# Reading a minibinder interface against a Mesorhizobium TIR domain

The target is a CD-NTase-associated protein 12/Pycsar effector TIR domain-containing protein from an unclassified Mesorhizobium. The sequence shown may be one domain of it.

Target sequence: MGGGSGGSYTPINIDAITAAANERIQSAFKEERSILFVCNSADQNELQDRIKKSEALKKRPFDISTEGDAAVDKKAASAALVILFSNKSDDHSHINNAIVSASAHKKQSIYVKGDEAQTIPQYVAQFRVRTVSWSALLEILA

The site is mostly helical, with adjoining loops. It includes the target's Ser8–Arg24 stretch, Asp73, Val100–Lys106 and Gln122–Arg128.

The 82-residue starting minibinder: NSSSSASALTSKEIGKVASAIGLSSAYSEFGASKEHKEEVEEILKELKEEKKEWEKKGVSKTLLRLIQVAIDGVEEILERIQ

Backbone model:
């Protein structure tokens, strides 16, 4: 993959990649199974509030997994879509574990970066997980 | 805590597998020519050797599934090149 000639795609390839990722996420969201949300416990109350206020998400069956959840792999394997969220916490260990689980079970995942987030999870970058704001997430799922 | 500390993998080890998954996606979308065949074959060899190392370390079933996803993706690309 590192062809050496810059190692990057053309701008039109980036748009095509983004559109394809959004389509896969939209398709996963249409499955009837539940959504798995993943965050550090410090961000759980904000995540719950945002879900409650979202027309697309508020009536959808979901679970929230925070650090110490031994069932995160099983939950990811059963989920339609894995939505990762961070805002105030820079402890990304549980989000990284969930990315491994989602990838191992070929589940779509998307990372929502909160406005106060100072860092992104390392595995978001390494696995090229689609990264969006909350508003962009809602546009994708509309 | 279901995993032992002796079974833990570094971020670098996970990154290699994540890169292989990304590579197989890129080849699937943009194609690969016979010119790339030897490079892809070497990646597959390395993934299979890495999987054996992970089995010796006793890593979790989830991690073994992850590297198998990478292996399967690269094998699919090789079939398309043939």
């Amino acid at each position: 993959m590192g062809g050496g000639s810059g190692g990057s795609y053309t701008p039109i390839n980036i748009d095509a990649i983004t559109a394809a990722a959004n389509e896969r996420i939209q398709s996963a969201f249409k499955e009837e199974r539940s959504i798995l949300f993943v965050c550090n416990s410090a961000d759980q109350n904000e995540l719950q509030d945002r879900i409650k206020k979202s027309e697309a998400l508020k009536k959808r069956p979901f679970d929230i997994s925070t650090e110490g959840d031994a069932a995160v792999d099983k939950k990811a394997a059963s989920a339609a879509l894995v939505i990762l969220f961070s805002n105030k916490s820079d402890d990304h260990s549980h989000i990284n574990n969930a990315i491994v689980s989602a990838s191992a079970h070929k589940k779509q995942s998307i990372y929502v970066k909160g406005d106060e987030a100072q860092t992104i999870p390392q595995y978001v970058a390494q696995f090229r997980v689609r990264t969006v704001s909350w508003s962009a997430l809602l546009e994708i799922l509309a | 805590n279901s995993s032992s500390s002796a079974s833990a993998l570094t971020s670098k080890e996970i990154g290699k597998v994540a890169s292989a998954i990304g590579l197989s996606s890129a080849y699937s979308e943009f194609g690969a020519s016979k010119e790339h065949k030897e490079e892809v074959e070497e990646i597959l060899k390395e993934l299979k050797e890495e999987k054996k190392e992970w089995e010796k370390k006793g890593v979790s079933k989830t991690l073994l599934r992850l590297i198998q996803v990478a292996i399967d993706g690269v094998e699919e690309i090789l079939e398309r090149i043939q």

All structures and binding effects here are inferred by computation, not observed. Every replacement is in the binder, and each design is built on and compared with the current lead, initially the starting sequence.

## Design 1: p.Lys34Glu + p.Thr62Ser + p.Arg65Gln

Q: Is this design predicted to be beneficial, detrimental or neutral?

A: Detrimental, so it is dropped. In binder helix 3, Ser62 keeps threonine's hydrogen bond to target Asp73 but loses the packing. Gln65 hydrogen-bonds to the backbone of target Ala104 but gives up arginine's contact with His105. Binder Leu63 gains packing on target Val100, while position 34 has no lasting contact either way. The shorter side chains may cover the site less well.

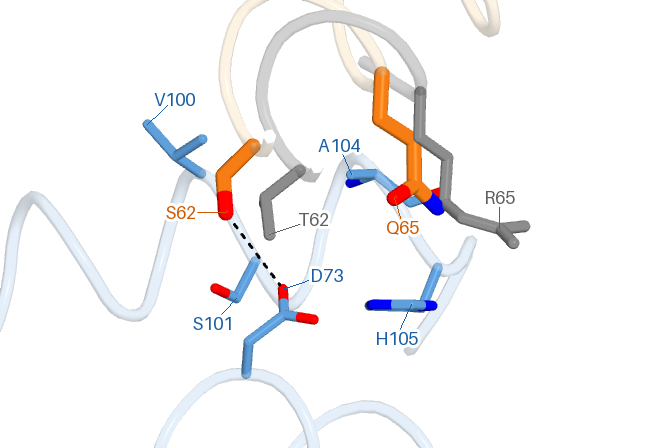
p.Thr62Ser and p.Arg65Gln (old side chains gray, new orange) with target Asp73, Ala104 and His105 (blue). Only one of the repeated predictions is pictured each time, with dashes for its possible hydrogen bonds; the text follows the consensus of the predictions, so the two can differ.

## Design 2: p.Leu63Ile + p.Leu66Phe

Q: Characterise the computed effect of this pair on binding.

A: Strongly unfavourable; the lead stands. No reliable complex is predicted. Binder Leu63 only grazes target Val100, but Leu66 nestles against target Ser103, Ala104 and Phe127, where an aromatic ring may fit poorly.

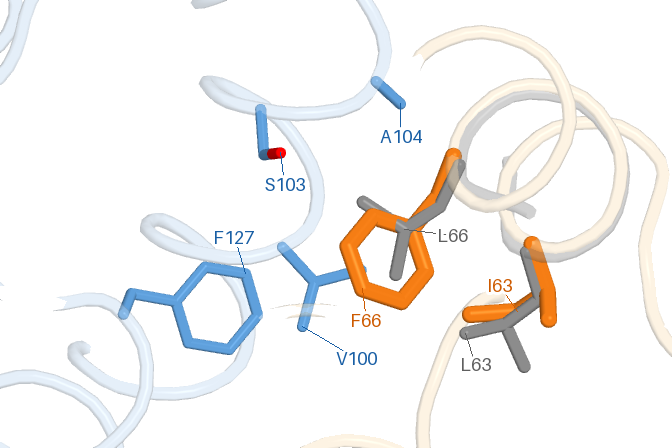
p.Leu66Phe and p.Leu63Ile with target Val100, Ser103, Ala104 and Phe127.

## Design 3: p.Ser11Asp

Q: Which direction does predicted binding move with p.Ser11Asp?

A: Upward, giving a new lead. Serine, in binder helix 1, hydrogen-bonds to target Gln122 and Gln126. Aspartate instead rests against Gln122 and Tyr123 and hydrogen-bonds to Tyr123, keeping a backbone hydrogen bond to Gln126. Its short carboxylate side chain seems to suit this polar edge.

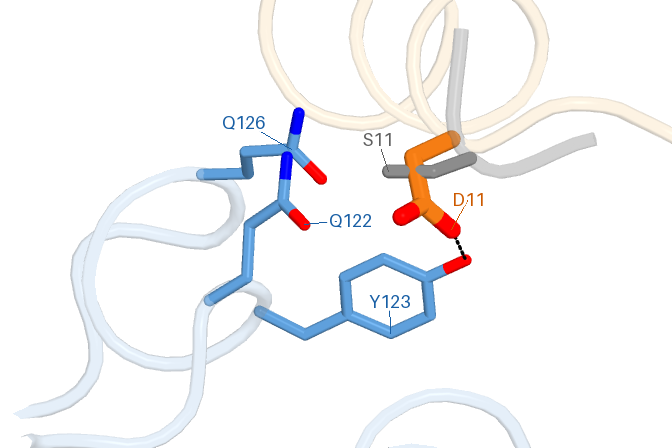
p.Ser11Asp with target Gln122, Tyr123 and Gln126.

## Design 4: p.Leu23Ile + p.Ala26Glu + p.Glu29Asp

Q: Is this variant predicted to strengthen or weaken binding?

A: Neither, so the lead is unchanged. Along binder helix 1, Glu26 adds a salt bridge to target Arg128, Ile23 brushes that arginine, and Asp29 preserves glutamate's salt bridge to target Arg24. The contacts do not explain why the added charge pair brings no net gain.

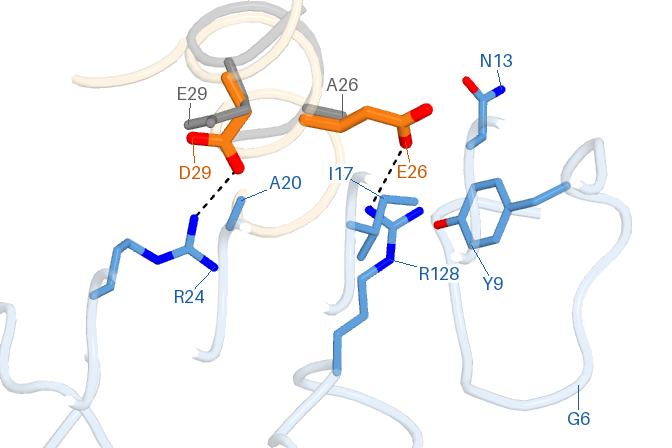
p.Glu29Asp and p.Ala26Glu with target Ile17, Arg24 and Arg128.

## Design 5: p.Ile14Leu + p.Leu66Asn

Q: What's the likely effect of these replacements?

A: Likely a large loss in binding; both are discarded. The binder finds no dependable placement. Its Ile14 lies against target Tyr123 and Phe127, and Leu66 shares Phe127. Reshaping one and making the other polar may disrupt this hydrophobic patch.

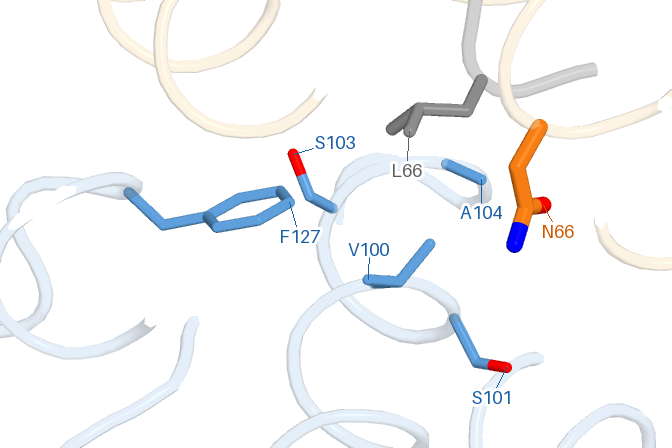
p.Leu66Asn with target Ser103, Ala104 and Phe127.

## Design 6: p.Leu23Ile

Q: Suppose p.Leu23Ile were introduced. What would happen to binding?

A: Probably little change, and the lead stays. Neither isomer holds a lasting target contact here.

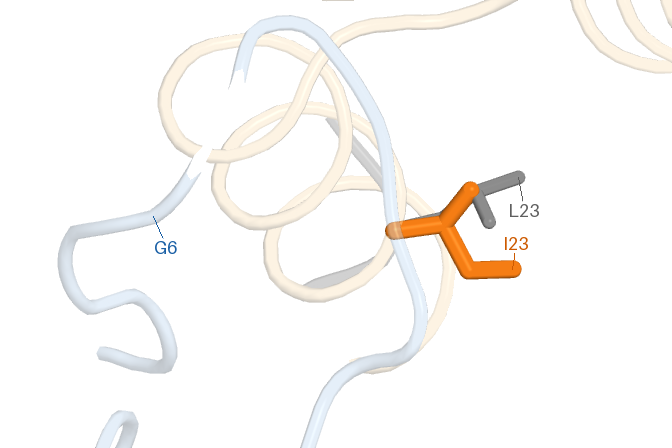
p.Leu23Ile with target Gly6.

## Design 7: p.Asp11Glu + p.Ile14Phe + p.Ala26Gln

Q: Choose a predicted label for this design: beneficial, detrimental or neutral.

A: Detrimental; it is set aside. Binder Phe14 extends its packing to target Val100, Gln26 reaches target Ile17 and hydrogen-bonds to Arg128, and binder Ile21 meets target Phe127. However, the longer Glu11 trades aspartate's contacts for a hydrogen bond to target Gln122, which may outweigh those additions.

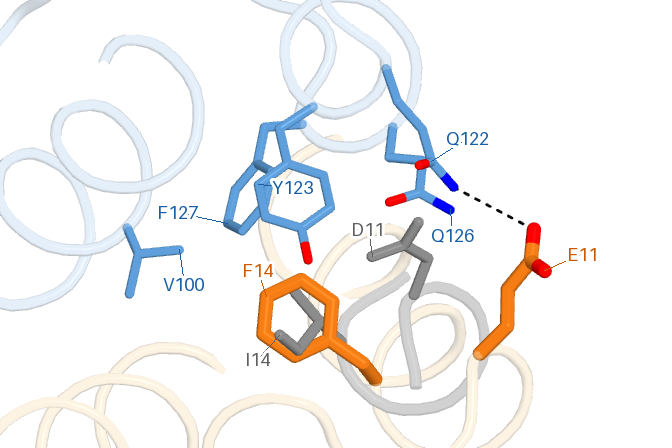
p.Ile14Phe and p.Asp11Glu with target Val100, Gln122, Tyr123 and Phe127.

## Design 8: p.Thr62Val + p.Leu66Val

Q: Characterise the modelled effect of this pair on binding.

A: Strongly unfavourable, with no credible complex; neither is kept. Val62 lacks the hydroxyl that hydrogen-bonds to target Asp73, and Val66 may be too short to fill leucine's place beside target Phe127.

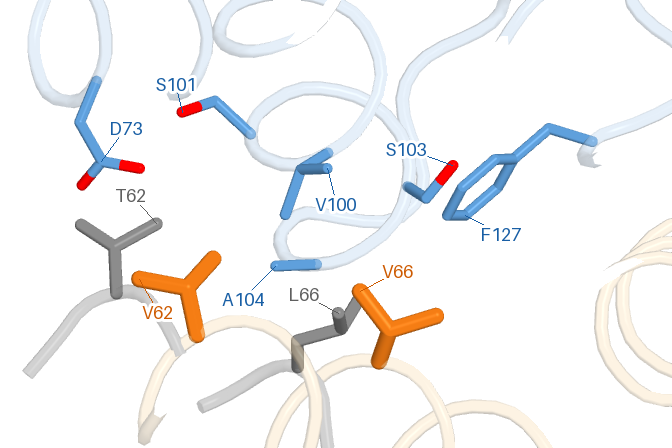
p.Leu66Val and p.Thr62Val with target Asp73, Ala104 and Phe127.

## Design 9: p.Ile14Leu + p.Leu23Phe + p.Arg65Gln

Q: Which direction does predicted binding move with these replacements?

A: Sharply downward, so the lead holds. The binder shifts. Its Leu14 keeps target Tyr123 but loses Phe127, and its Asp11 loses packing on Gln122 and Tyr123 and the backbone bond to Gln126. Gln65 again exchanges target His105 for a backbone bond to Ala104. New packing of binder Phe23 on target Arg128 apparently cannot compensate.

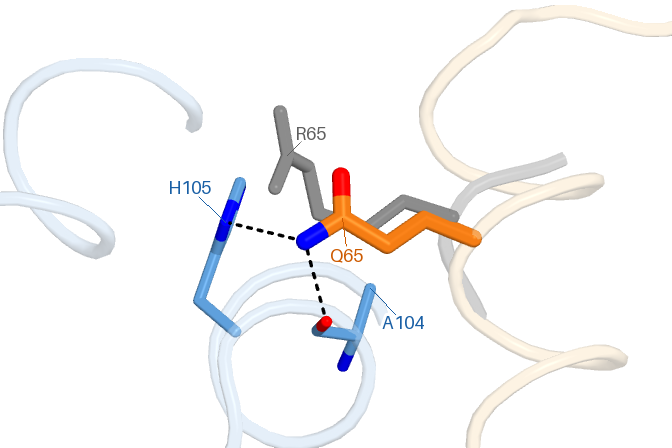
p.Arg65Gln with target Ala104 and His105.

## Design 10: p.Leu23Arg + p.Leu66Val

Q: Is this variant predicted to strengthen or weaken binding?

A: To weaken it greatly, and it is dropped. No trustworthy arrangement emerges. Valine again shortens the side chain facing target Ala104 and Phe127, while binder Arg23 might be repelled by target Arg128.

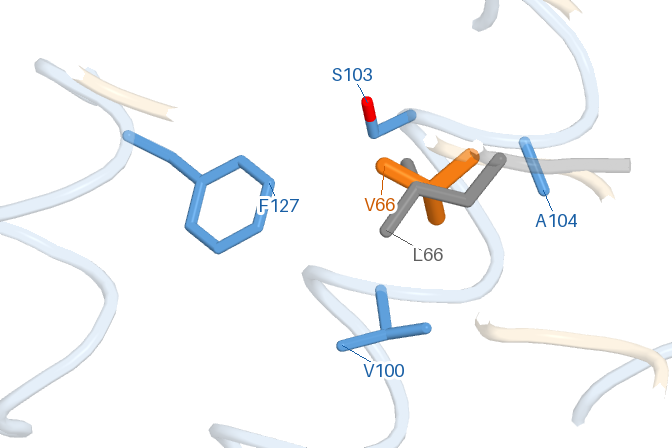
p.Leu66Val with target Ser103, Ala104 and Phe127.

## Design 11: p.Ala18Lys + p.Leu23Val + p.Leu66Ser

Q: What's the likely effect of this combination?

A: Likely a severe loss, leaving the lead in place. The complex cannot be modelled reliably. Binder Ala18 and Leu66 both touch target Phe127, whose ring probably suits neither a long, charged lysine nor a small, polar serine. Binder Leu23 has no lasting contact to lose.

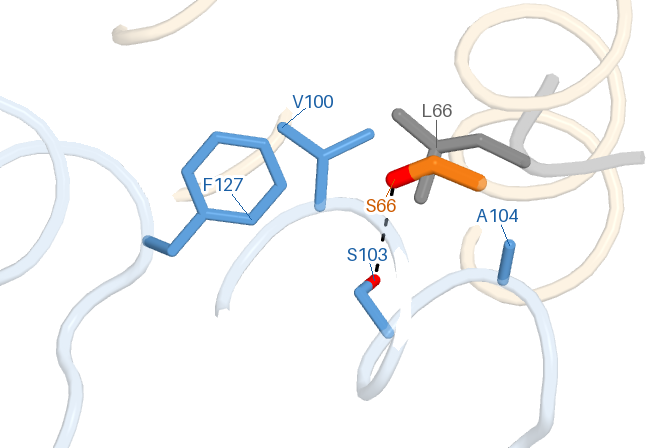
p.Leu66Ser with target Ser103, Ala104 and Phe127.

## Design 12: p.Asp11Thr + p.Ala18Ile + p.Leu23Met

Q: Suppose these replacements were introduced. What would happen to binding?

A: It would probably weaken greatly, so none is kept. The binder's position becomes uncertain. Thr11 removes the carboxylate beside target Tyr123, and Ile18 may crowd target Phe127. The role of binder Met23 is unclear.

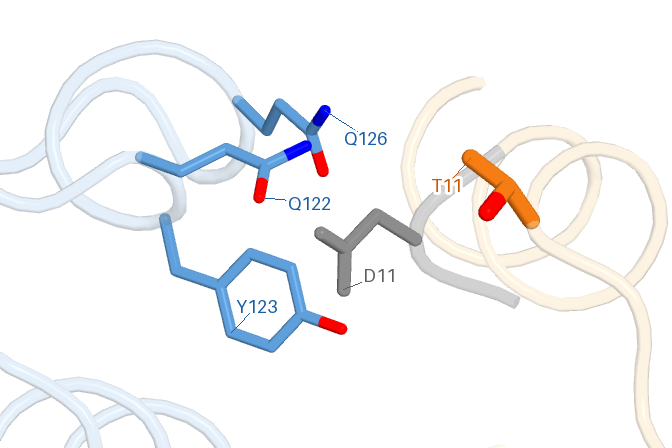
p.Asp11Thr with target Gln122, Tyr123 and Gln126.

## Design 13: p.Ala18Gly + p.Leu23Ile + p.Ile43Met

Q: Is this design predicted to be beneficial, detrimental or neutral?

A: Beneficial, and all three enter the new lead. The binder shifts, with Gly18 only skimming target Gln126 and Phe127. Binder Ser19 gains a backbone-to-backbone hydrogen bond with Gln126 as Asp11 loses its own, and Ile23 now lies against target Arg128. Met43, in binder helix 2, has no lasting target contact. Removing alanine's methyl may let the backbones approach, but only Ile23 has been tried alone, with no predicted gain.

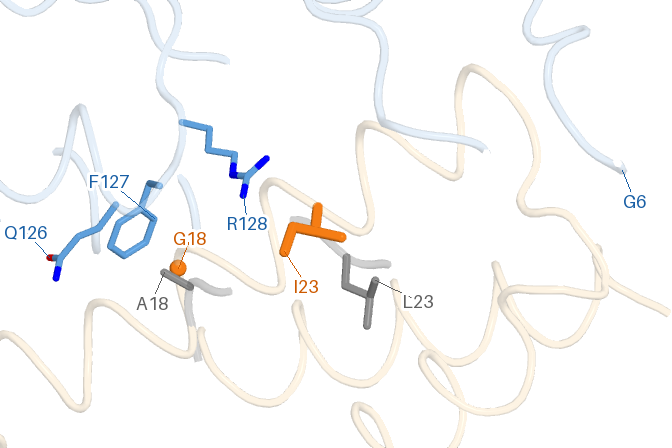
p.Ala18Gly and p.Leu23Ile with target Gln126, Phe127 and Arg128.

## Design 14: p.Ala26Glu + p.Phe30Ala

Q: Characterise the computed effect of this pair on binding.

A: Favourable; it becomes the current lead. Where alanine only grazes target Ile12 and Ile17, binder Glu26 packs against Ile17 and Arg128 and forms a salt bridge with the arginine. Ala30 keeps target Ile17 but gives up Ala16, and binder Glu35 gains a hydrogen bond to target Thr10. Glu26 brought no net gain in design 4, so its value may depend on the shifted binder or the smaller neighbour.

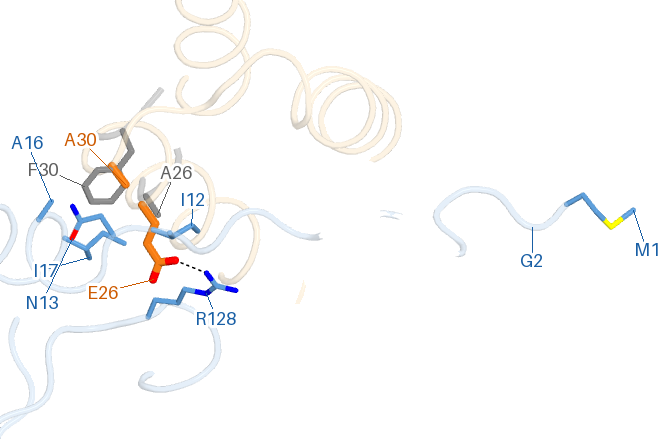
p.Ala26Glu and p.Phe30Ala with target Ala16, Ile17 and Arg128.

## Design 15: p.Ile14Met + p.Gly18Ala + p.Leu66Ala

Q: Which direction does predicted binding move with these replacements?

A: Steeply downward; the lead stands. No convincing complex forms. Ala66 removes most of the side chain facing target Ser103, Ala104 and Phe127, Met14 alters the fit against target Tyr123, and Ala18 restores a methyl near target Gln126. Any could contribute.

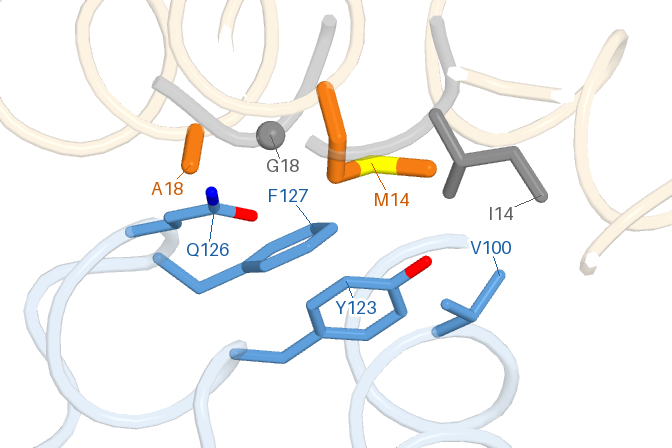
p.Ile14Met and p.Gly18Ala with target Tyr123, Gln126 and Phe127.

## Design 16: p.Ile14His + p.Glu29Ile + p.Arg65Phe

Q: Is this variant predicted to strengthen or weaken binding?

A: To weaken it greatly, so it is discarded. The binder cannot be placed reliably. Ile29 cannot keep glutamate's salt bridge to target Arg24, His14 brings polarity against target Tyr123, and Phe65 puts a rigid ring where flexible arginine meets target Ala104 and His105.

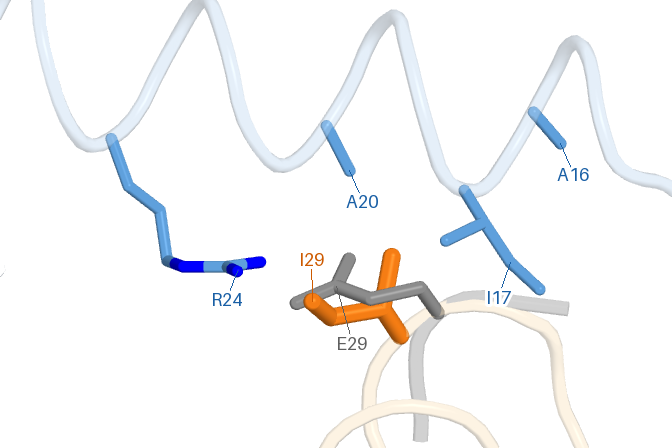
p.Glu29Ile, laid onto the earlier design's pose, with target Ala20 and Arg24.

## Design 17: p.Asp11Met + p.Gly22Thr + p.Glu35His

Q: What's the likely effect of this combination?

A: Likely a loss, and the lead stays. Binder Met11 packs against target Gln122 and Tyr123, but hydrogen-bonds to Tyr123 only through backbone. His35 loses the bond to target Thr10, while binder Ala30 and Arg65 lose target Ile17 and Ala104, respectively. Thr22 improves on glycine's glancing contacts, bonding to target Phe127's backbone and touching Arg128, but apparently not enough.

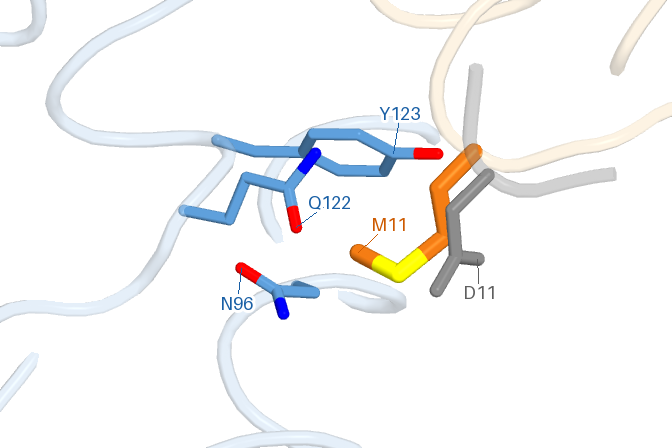
p.Asp11Met with target Gln122 and Tyr123.

## Design 18: p.Leu63His

Q: Suppose p.Leu63His were introduced. What would happen to binding?

A: Probably little change; it is not carried forward. Both side chains merely brush target Val100, suggesting a tolerant position. Binder Glu35 loses its bond to target Thr10 at no evident cost.

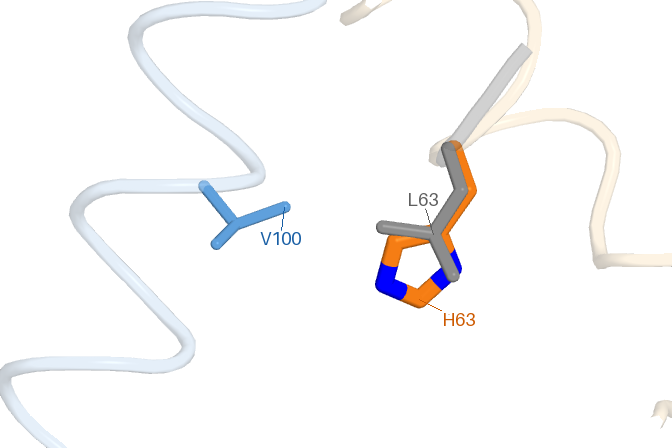
p.Leu63His with target Val100.

## Design 19: p.Ser25Gln + p.Glu29Asp + p.Ile77Val

Q: Choose a predicted label for this design: beneficial, detrimental or neutral.

A: Beneficial, making it the new lead. Binder Gln25 lies against target Arg24, which serine scarcely reaches. Asp29 keeps the Arg24 salt bridge and Ala20 packing, and adds target Ile17. Position 77, in binder helix 3, stays without lasting contact. A snugger fit around Arg24 is plausible, though no replacement is isolated.

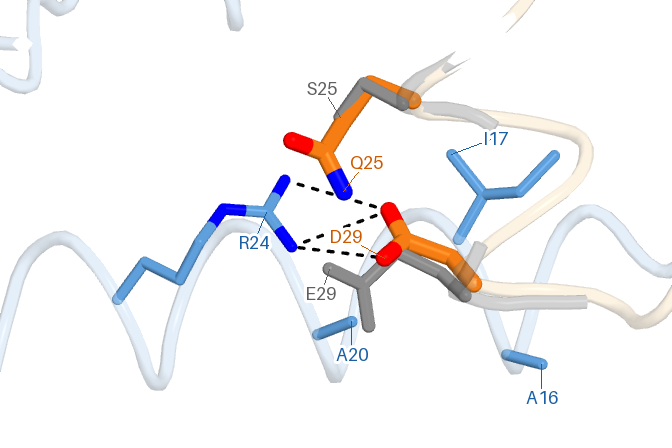
p.Glu29Asp and p.Ser25Gln with target Ile17, Ala20 and Arg24.

## The resulting binder

Design 19 is best overall, with a confidently modelled interface and predicted binding far better than the start. It carries the replacements from designs 3, 13, 14 and 19.

Final sequence: NSSSSASALTDKEIGKVGSAIGISQEYSDAGASKEHKEEVEEMLKELKEEKKEWEKKGVSKTLLRLIQVAIDGVEEVLERIQ

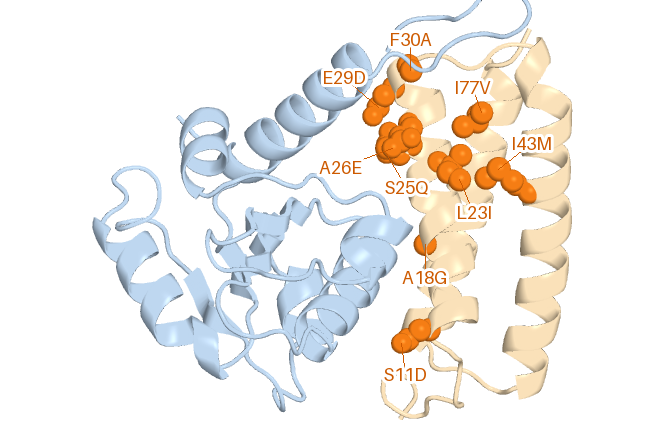
The whole final complex, with the target pale blue, the binder pale orange and side chains that differ from the start as orange spheres.

## What this target wants

The predictions favour a hydrophobic centre, with binder Ile14 against target Tyr123 and Phe127, and binder Leu66 against Ser103, Ala104 and Phe127. Every design changing either fares worse, drastically so for Leu66, although other replacements always come along.

Around that centre, they favour short acidic side chains at binder positions 11 and 29, facing target Tyr123 and Arg24, and Glu26 paired with target Arg128. Binder Ile23 and Gln25 add packing against those arginines. Small residues at binder 18 and 30 accompany gains, the former alongside backbone pairing between binder Ser19 and target Gln126. In helix 3, the predictions favour keeping Thr62 against target Asp73 and Arg65 against Ala104 and His105.

They argue against bulk at binder 18, resizing or adding polarity to the hydrophobic centre, and giving up Asp11. Extra contacts alone do not ensure better predicted binding.